# Fitting an antibody to a charged helix and its neighbouring loop

How does an antibody grip a surface where charges, small hydrophobic side chains and bare backbone lie side by side? Polar groups that lose their water need new partners, while nonpolar patches need a close fit. This is the problem posed by our target, a DUF2188 domain-containing protein from Pseudomonas.

Target sequence: MPHFRVHYRKDGEPRQLDLGHPQATLAPHEAALAVLEHLRADAENSLALPPADAPAEAILRQAEVHGLTDIRVEELAS

Starting antibody Fv: VH: QVQLVQSGAEVKKPGSSVKVSCKASGYTFSDYAMHWVRQAPGQGLEWMGIINLKKDFKYYNQRFKGRVTITADESTSTAYMELSSLRSEDTAVYYCARDDIKYGALLYWGQGTLVTVSS VL: DIVMTQTPLSLSVTPGQPASISCRSSQSVLLVNGINFLHWYLQKPGQSPQLLIYKASNRASGVPDRFSGSGSGTDFTLKISRVEAEDVGVYYCMQDKRVPLTFGQGTKLEIK

Backbone model:
Amino acid sequence: MPHFRVHYRKDGEPRQLDLGHPQATLAPHEAALAVLEHLRADAENSLALPPADAPAEAILRQAEVHGLTDIRVEELAS
Amino acid sequence: QVQLVQSGAEVKKPGSSVKVSCKASGYTFSDYAMHWVRQAPGQGLEWMGIINLKKDFKYYNQRFKGRVTITADESTSTAYMELSSLRSEDTAVYYCARDDIKYGALLYWGQGTLVTVSS
Amino acid sequence: DIVMTQTPLSLSVTPGQPASISCRSSQSVLLVNGINFLHWYLQKPGQSPQLLIYKASNRASGVPDRFSGSGSGTDFTLKISRVEAEDVGVYYCMQDKRVPLTFGQGTKLEIK
Repeated sequence: MPHFRVHYRKDGEPRQLDLGHPQATLAPHEAALAVLEHLRADAENSLALPPADAPAEAILRQAEVHGLTDIRVEELAS
Repeated sequence: QVQLVQSGAEVKKPGSSVKVSCKASGYTFSDYAMHWVRQAPGQGLEWMGIINLKKDFKYYNQRFKGRVTITADESTSTAYMELSSLRSEDTAVYYCARDDIKYGALLYWGQGTLVTVSS
Repeated sequence: DIVMTQTPLSLSVTPGQPASISCRSSQSVLLVNGINFLHWYLQKPGQSPQLLIYKASNRASGVPDRFSGSGSGTDFTLKISRVEAEDVGVYYCMQDKRVPLTFGQGTKLEIK
């Protein structure tokens, strides 16, 4: 399973999240959703997630609501 | 000492609108989201939507087909829910509820506001 | 939408006896660190709902230890080890993992 490192800022603070993803690429909205899920799990985010089938633009807009900016995806060597 | 105090019961005619208020006290109003939930007589609970002022975020349950509008006035610490194009099926008790990061989205509840829609 | 299904919808219990309520979700409410965004509420007659169990298994403040929650993912159970008269009302499970927030249909608990 391919692995990725998502680089992002949370309220201006640089952070990263490593995750596995079954596809050869990880789209920015998929990366944003994974970060939102992680923040929710760590009690850093009190807002419920968007629907699983939400449009990419809606997911990215909600990520900005949560203070996520500068999302970049790096593929990790396996 | 968190308190949510809602406006009084209303009787409305079909086709009109109702606006229910929820005045909050005991906490910093803008730091928490407010949800709205309704309950028809003898029925279960139905989530209507959310407002979060700090994050400038709103989401409405699509089951209401755009008839719901949720607003808030930070200066009076009051949230509002407006339901338009009322039908008899909208007869229900309407609740506001405040979220909590630890305890989940619906920790503190208002006392409820009965809205009766009759011809 | 995540559909929440409760069974049974009605439960009549002799005081002092145990009770068990099931809640199943159409999608997982579990997040990556093992936390389930599934909560239980009790609505006593004439009252607003009140939080009973949060995140599947944690009792809210002031809730007696005869109440316990268990389960993960899509299957959850609320148990009352010894039902008392003050436990009457309607029990709801609710998920807040994803909008729209959704409730089970409710389980009415009565004393036999």

Every structure and every effect on binding here comes from computation, not experiment. Numbering is sequential along each chain. Binder residues carry VH or VL, and the others belong to the target. Each candidate is built from, and compared with, the best design so far.

## 1. VL leucine 31 to tyrosine

Is predicted binding increased, decreased or unchanged by this swap?

Result: Decreased. In CDR-L1, VL Leu31 rests against the target's helix at Glu37, Arg40 and Ala41. Tyrosine yields no reliable model of the complex, perhaps because its ring needs more room.

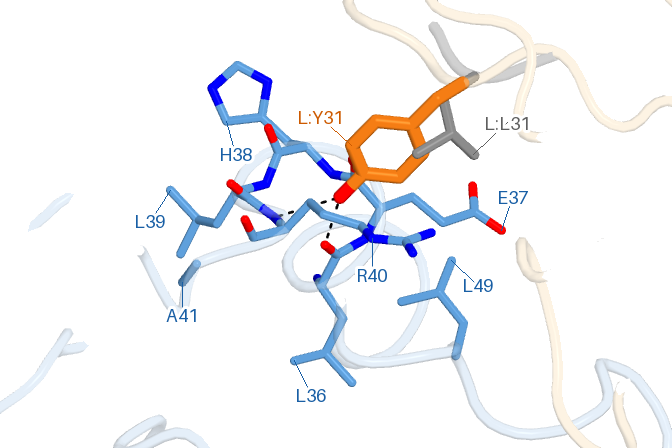
VL leucine 31 to tyrosine near Glu37, Arg40 and Ala41, with the old side chain gray, the new one orange and target residues blue. Only one of the repeated predictions is pictured each time, with dashes for its possible hydrogen bonds; some don't hold up in repeat predictions, and the text doesn't count them.

## 2. VL isoleucine 35 to aspartate

A quick check on the prediction: gain, loss or wash?

Result: A wash. VL Ile35 in CDR-L1 only grazes Ala41, and aspartate finds no lasting contact, so little seems to be at stake. Isoleucine stays.

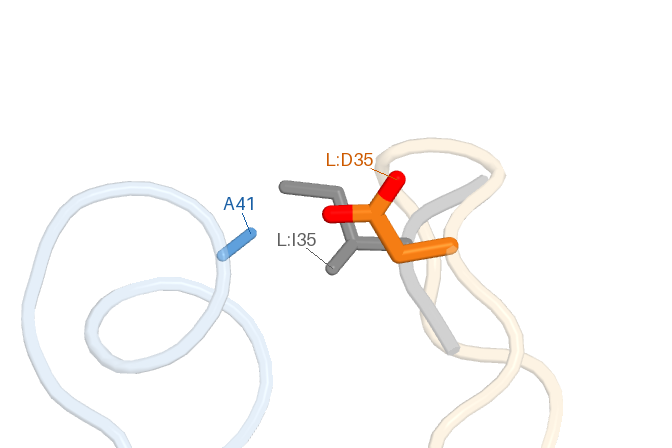
VL isoleucine 35 to aspartate, with Ala41.

## 3. VL phenylalanine 37 to isoleucine

Can we expect this swap to benefit binding?

Result: No, it is predicted to be detrimental. VL Phe37 in CDR-L1 lies against Arg40, and with isoleucine the binding geometry is uncertain. A flat ring may support arginine better than a branched chain does.

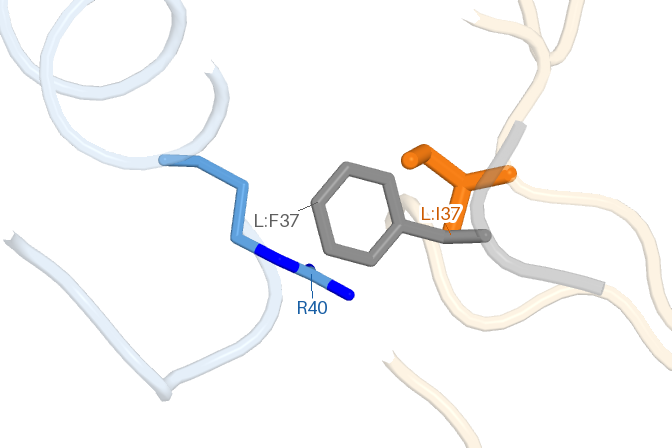
VL phenylalanine 37 to isoleucine, with Arg40.

## 4. VL valine 32 to threonine and VL arginine 98 to tyrosine

Does this pair hurt binding?

Result: Yes, predicted binding suffers. VL Val32 in CDR-L1 brushes His38 and Ala41. VL Arg98 in CDR-L3 forms a salt bridge with Glu37, touches Leu49 and Ala52, and hydrogen-bonds to the Pro50 backbone. The candidate cannot be placed reliably, and we cannot blame either swap alone.

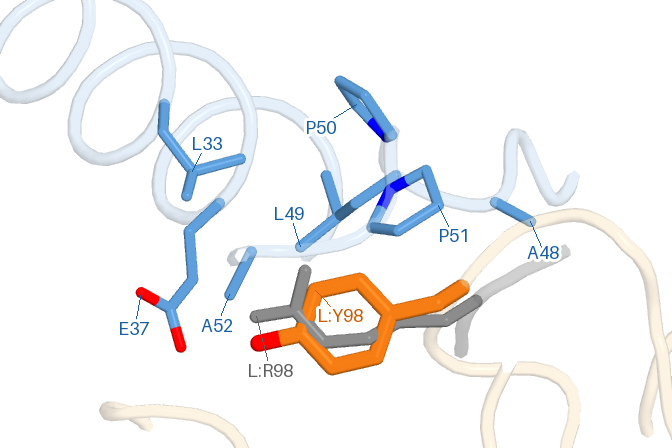
VL arginine 98 to tyrosine, with Glu37, Leu49, Pro50 and Ala52.

## 5. VH isoleucine 101 to asparagine

Which way does predicted binding move?

Result: Nowhere; it stays about flat. VH Ile101 in CDR-H3 contacts Ala43, Glu44 and Ser46. Asparagine keeps only Ser46 but hydrogen-bonds to it, plausibly an even trade. Isoleucine stays.

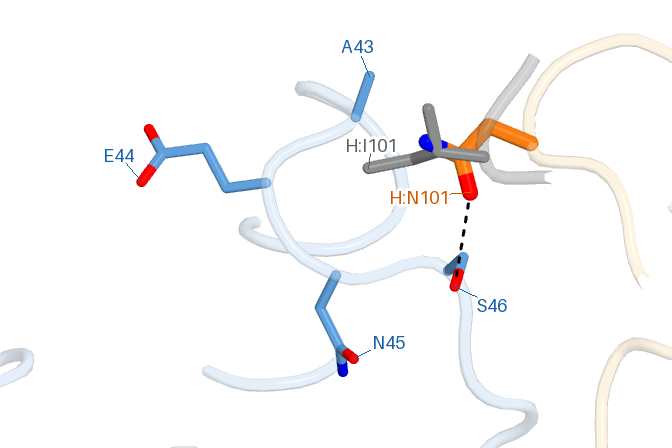
VH isoleucine 101 to asparagine, with Ala43 through Ser46.

## 6. VH lysine 55 to tyrosine

Is this swap predicted to be affinity-enhancing, affinity-reducing or affinity-neutral?

Result: Affinity-reducing. VH Lys55 in CDR-H2 leans on Val65, close to the like charge of Lys10. Tyrosine removes that possible repulsion, yet gives no dependable structure of the complex.

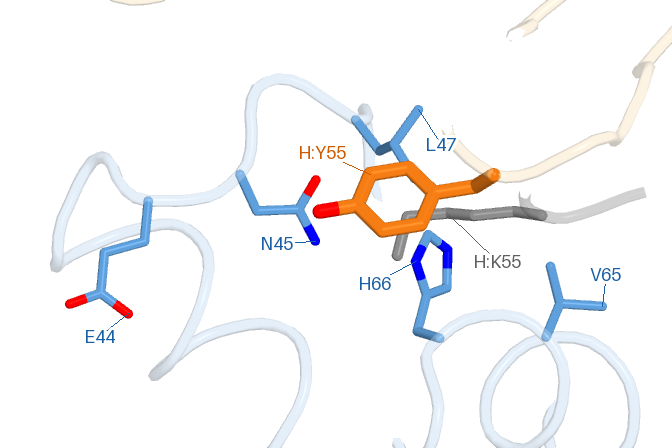
VH lysine 55 to tyrosine, with Leu47, Val65 and His66.

## 7. VL leucine 31 to tryptophan and VL arginine 98 to lysine

Do these swaps leave computed binding increased, decreased or unchanged?

Result: Decreased. The candidate has no trustworthy placement. Tryptophan may crowd the helix where leucine fits, or lysine may fail to reproduce arginine's bonds to Glu37 and Pro50 despite keeping the charge.

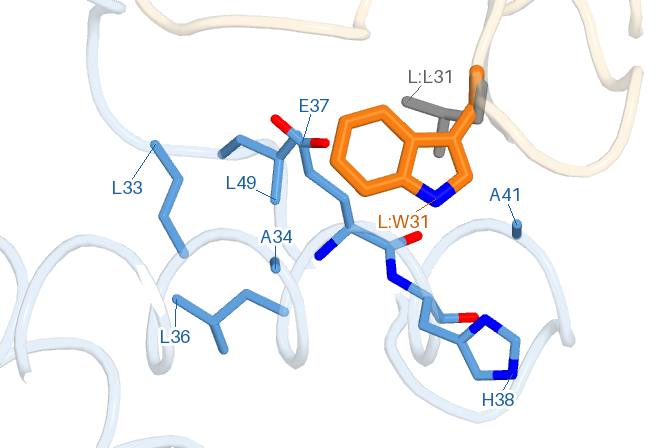
VL leucine 31 to tryptophan, laid onto the earlier design's pose, with Glu37, His38 and Ala41.

## 8. VH lysine 55 to leucine

Should we expect a gain, a loss or a wash?

Result: A predicted loss. Leucine looks a natural partner for Val65, but the complex is again uncertain. Since tyrosine also loses, lysine's charge or flexible reach may matter, though its contacts do not tell us why.

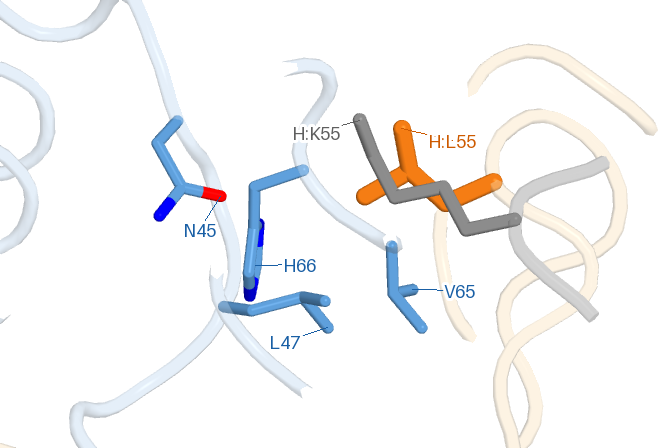
VH lysine 55 to leucine, with Leu47, Val65 and His66.

## 9. VL arginine 98 to histidine and VL valine 99 to tryptophan

Can this CDR-L3 pair be regarded as beneficial?

Result: Yes, predicted binding improves, and both swaps carry forward. Histidine gives up the Glu37 salt bridge but retains Leu49, Ala52 and the hydrogen bond to the Pro50 backbone.

Tryptophan keeps valine's contact with Pro51 and its main-chain hydrogen bond with Leu49. It also reaches Leu47 and Ala48, hydrogen-bonding to the latter's backbone, while VH Tyr59 now meets Pro51. Broader coverage of the loop probably outweighs the lost salt bridge, but the credit belongs to the pair.

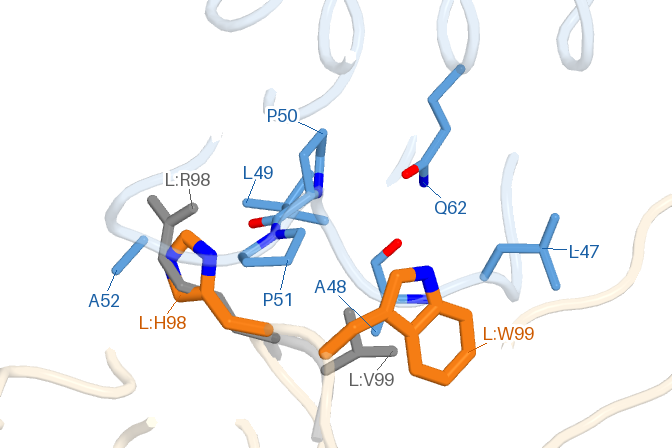
VL arginine 98 to histidine and VL valine 99 to tryptophan, with Leu47 through Ala52 and Gln62.

## 10. VH isoleucine 101 to tyrosine

Does this swap harm binding?

Result: Yes, modelled binding weakens. Isoleucine at this stage touches Ala43 and Ser46, whereas tyrosine keeps only Ser46. VL Trp99 also loses its Pro51 contact and its hydrogen bond to Ala48, suggesting that the added bulk shifts the fit along the loop.

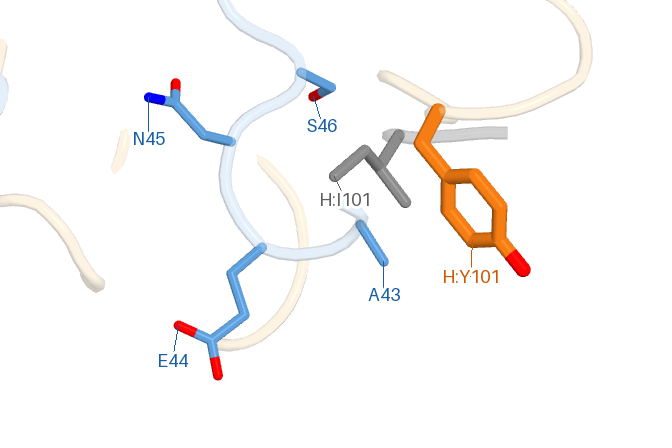
VH isoleucine 101 to tyrosine, with Ala43 through Ser46.

## 11. VL asparagine 33 to aspartate

In which direction does computed binding move?

Result: Sharply downward. VL Asn33 in CDR-L1 sits against Ala41 and hydrogen-bonds to its backbone. Aspartate gives no reliable bound structure. It lacks the amide's hydrogen-bond donor, and nearby Asp42 may repel it.

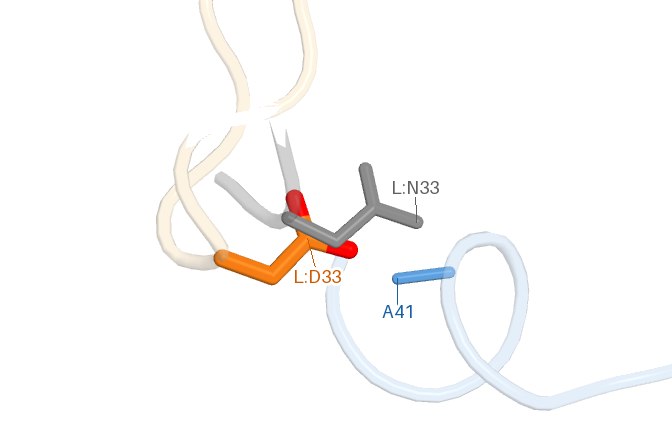
VL asparagine 33 to aspartate, with Ala41.

## 12. VL histidine 98 to methionine

How would you categorise the predicted effect on affinity: enhancing, reducing or neutral?

Result: Strongly reducing. Methionine touches Pro51 but gives up Leu49, Ala52 and the hydrogen bond to Pro50. Both VH Tyr59 and VL Trp99 lose Pro51, so histidine may help position the loop for its neighbours.

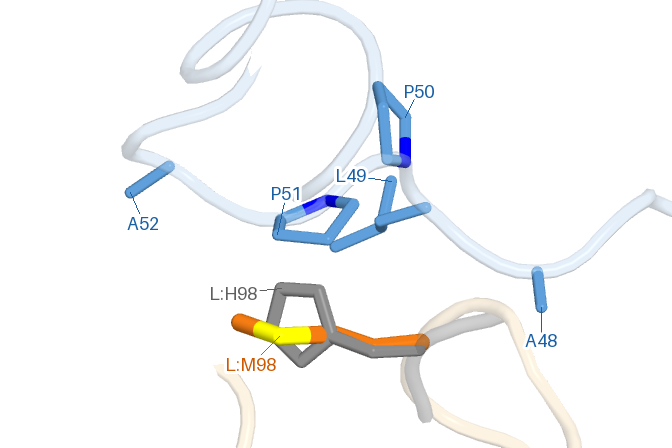
VL histidine 98 to methionine, with Ala48 through Ala52.

## 13. VL histidine 98 to leucine and VL tryptophan 99 to serine

Is modelled binding increased, decreased or unchanged?

Result: Greatly decreased. How this candidate would sit is unclear. Leucine's side chain cannot hydrogen-bond to Pro50, and serine is too small to span Leu47, Ala48 and Pro51, so either swap could contribute.

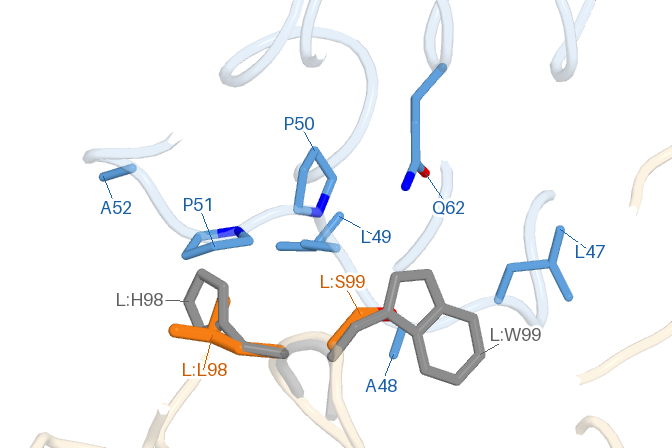
VL histidine 98 to leucine and VL tryptophan 99 to serine, with Leu47 through Ala52 and Gln62.

## 14. VL asparagine 33 to lysine

What is your quick call: gain, loss or wash?

Result: A large predicted gain, making this the best design so far. Lysine stays against Ala41 and trades the backbone hydrogen bond for a salt bridge with Asp42. VL Ile35 settles onto Ala41, and VH Ile101 picks up Glu44 and Asn45. The opposite outcomes for lysine and aspartate suggest that charge matching matters here.

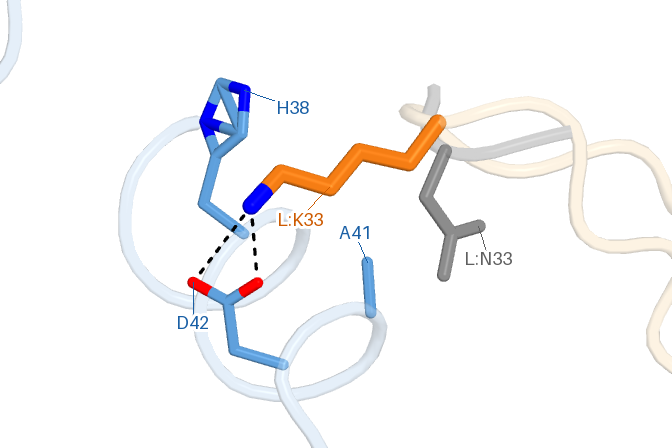
VL asparagine 33 to lysine, with His38, Ala41 and Asp42.

## 15. VH isoleucine 50 to tyrosine and VL isoleucine 35 to glutamate

Are these swaps beneficial for engaging the target?

Result: No, they are predicted to be highly detrimental. In CDR-H2, tyrosine firms up a glancing contact with Leu47, which VH Asn52 now also meets. Glutamate, however, only skims Ala41. An acid near Asp42 might be costly, but aspartate at this position is neutral in candidate 2, and the contacts do not explain so large a drop.

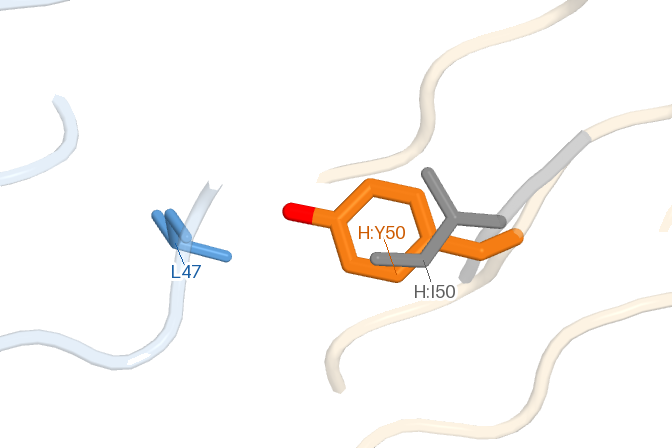
VH isoleucine 50 to tyrosine, with Leu47.

## 16. VL lysine 97 to alanine

Would this swap hurt binding?

Result: Yes, predicted binding suffers badly. Alanine preserves this CDR-L3 position's main-chain hydrogen bond with Leu49 but loses the packing against it. Contacts also disappear between VH Ile101 and Glu44, VL Leu31 and Ala41, and VL His98 and Ala52. Lysine's long hydrocarbon stem may brace the wider interface.

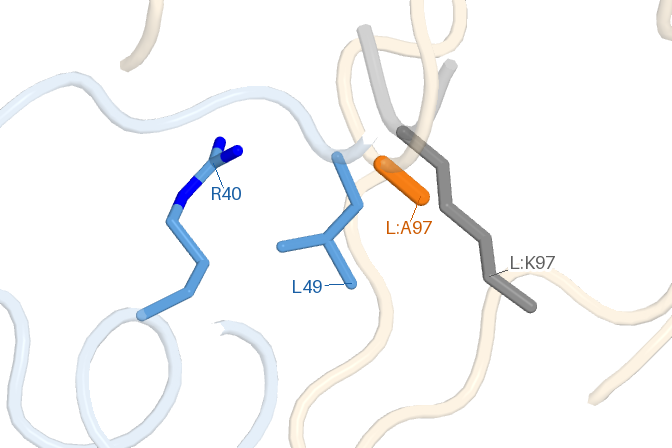
VL lysine 97 to alanine, with Arg40 and Leu49.

## 17. VH asparagine 52 to glutamate

Where does predicted binding go with this swap?

Result: Upward, and the swap is kept. Both side chains only brush Leu47, so direct contact does not explain the gain. Nearby in CDR-H2, VH Lys55 now reaches His66, perhaps because glutamate helps orient it.

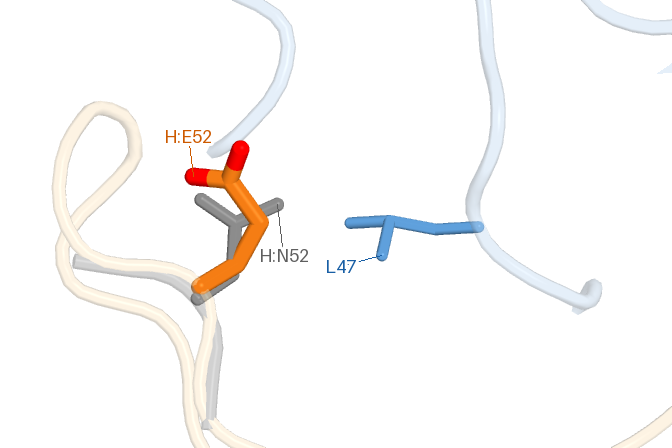
VH asparagine 52 to glutamate, with Leu47.

## What does this target want from a binder?

The best design overall is candidate 17, carrying VH Glu52, VL Lys33, VL His98 and VL Trp99. Its predicted binding is far better than the start's, and its interface is modelled with confidence.

Final sequence: VH: QVQLVQSGAEVKKPGSSVKVSCKASGYTFSDYAMHWVRQAPGQGLEWMGIIELKKDFKYYNQRFKGRVTITADESTSTAYMELSSLRSEDTAVYYCARDDIKYGALLYWGQGTLVTVSS VL: DIVMTQTPLSLSVTPGQPASISCRSSQSVLLVKGINFLHWYLQKPGQSPQLLIYKASNRASGVPDRFSGSGSGTDFTLKISRVEAEDVGVYYCMQDKHWPLTFGQGTKLEIK

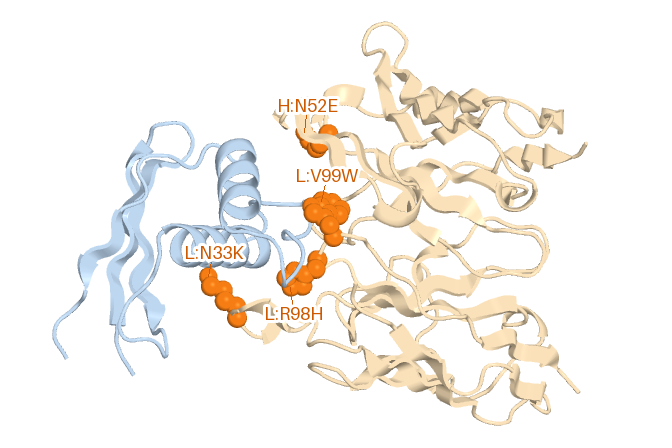
The whole final complex, with the target pale blue, the binder pale orange and side chains that differ from the start as orange spheres.

Along the helix, the predictions favor matched charges: VL Lys33 for Asp42 and VL Asp96 for Arg40. Beside these, they favor a medium-sized aliphatic side chain at VL 31 and an aromatic ring at VL 37.

Along the loop, they favor packing combined with backbone hydrogen bonds, through a long side chain at VL 97, a polar ring at VL 98 and a broad ring at VL 99. VH Asp99 hydrogen-bonds to Ser46, VH Phe57 covers Leu47, Gln62 and Val65, and VH Tyr59 meets Pro51, though no swap tests these positions. Near Val65 and His66, lysine is preferred at VH 55, with glutamate close by at VH 52.

The predictions argue against an acid at VL 33, tyrosine at VL 31 or VH 101, leucine or tyrosine at VH 55, methionine at VL 98, and trimming VL 97 to alanine.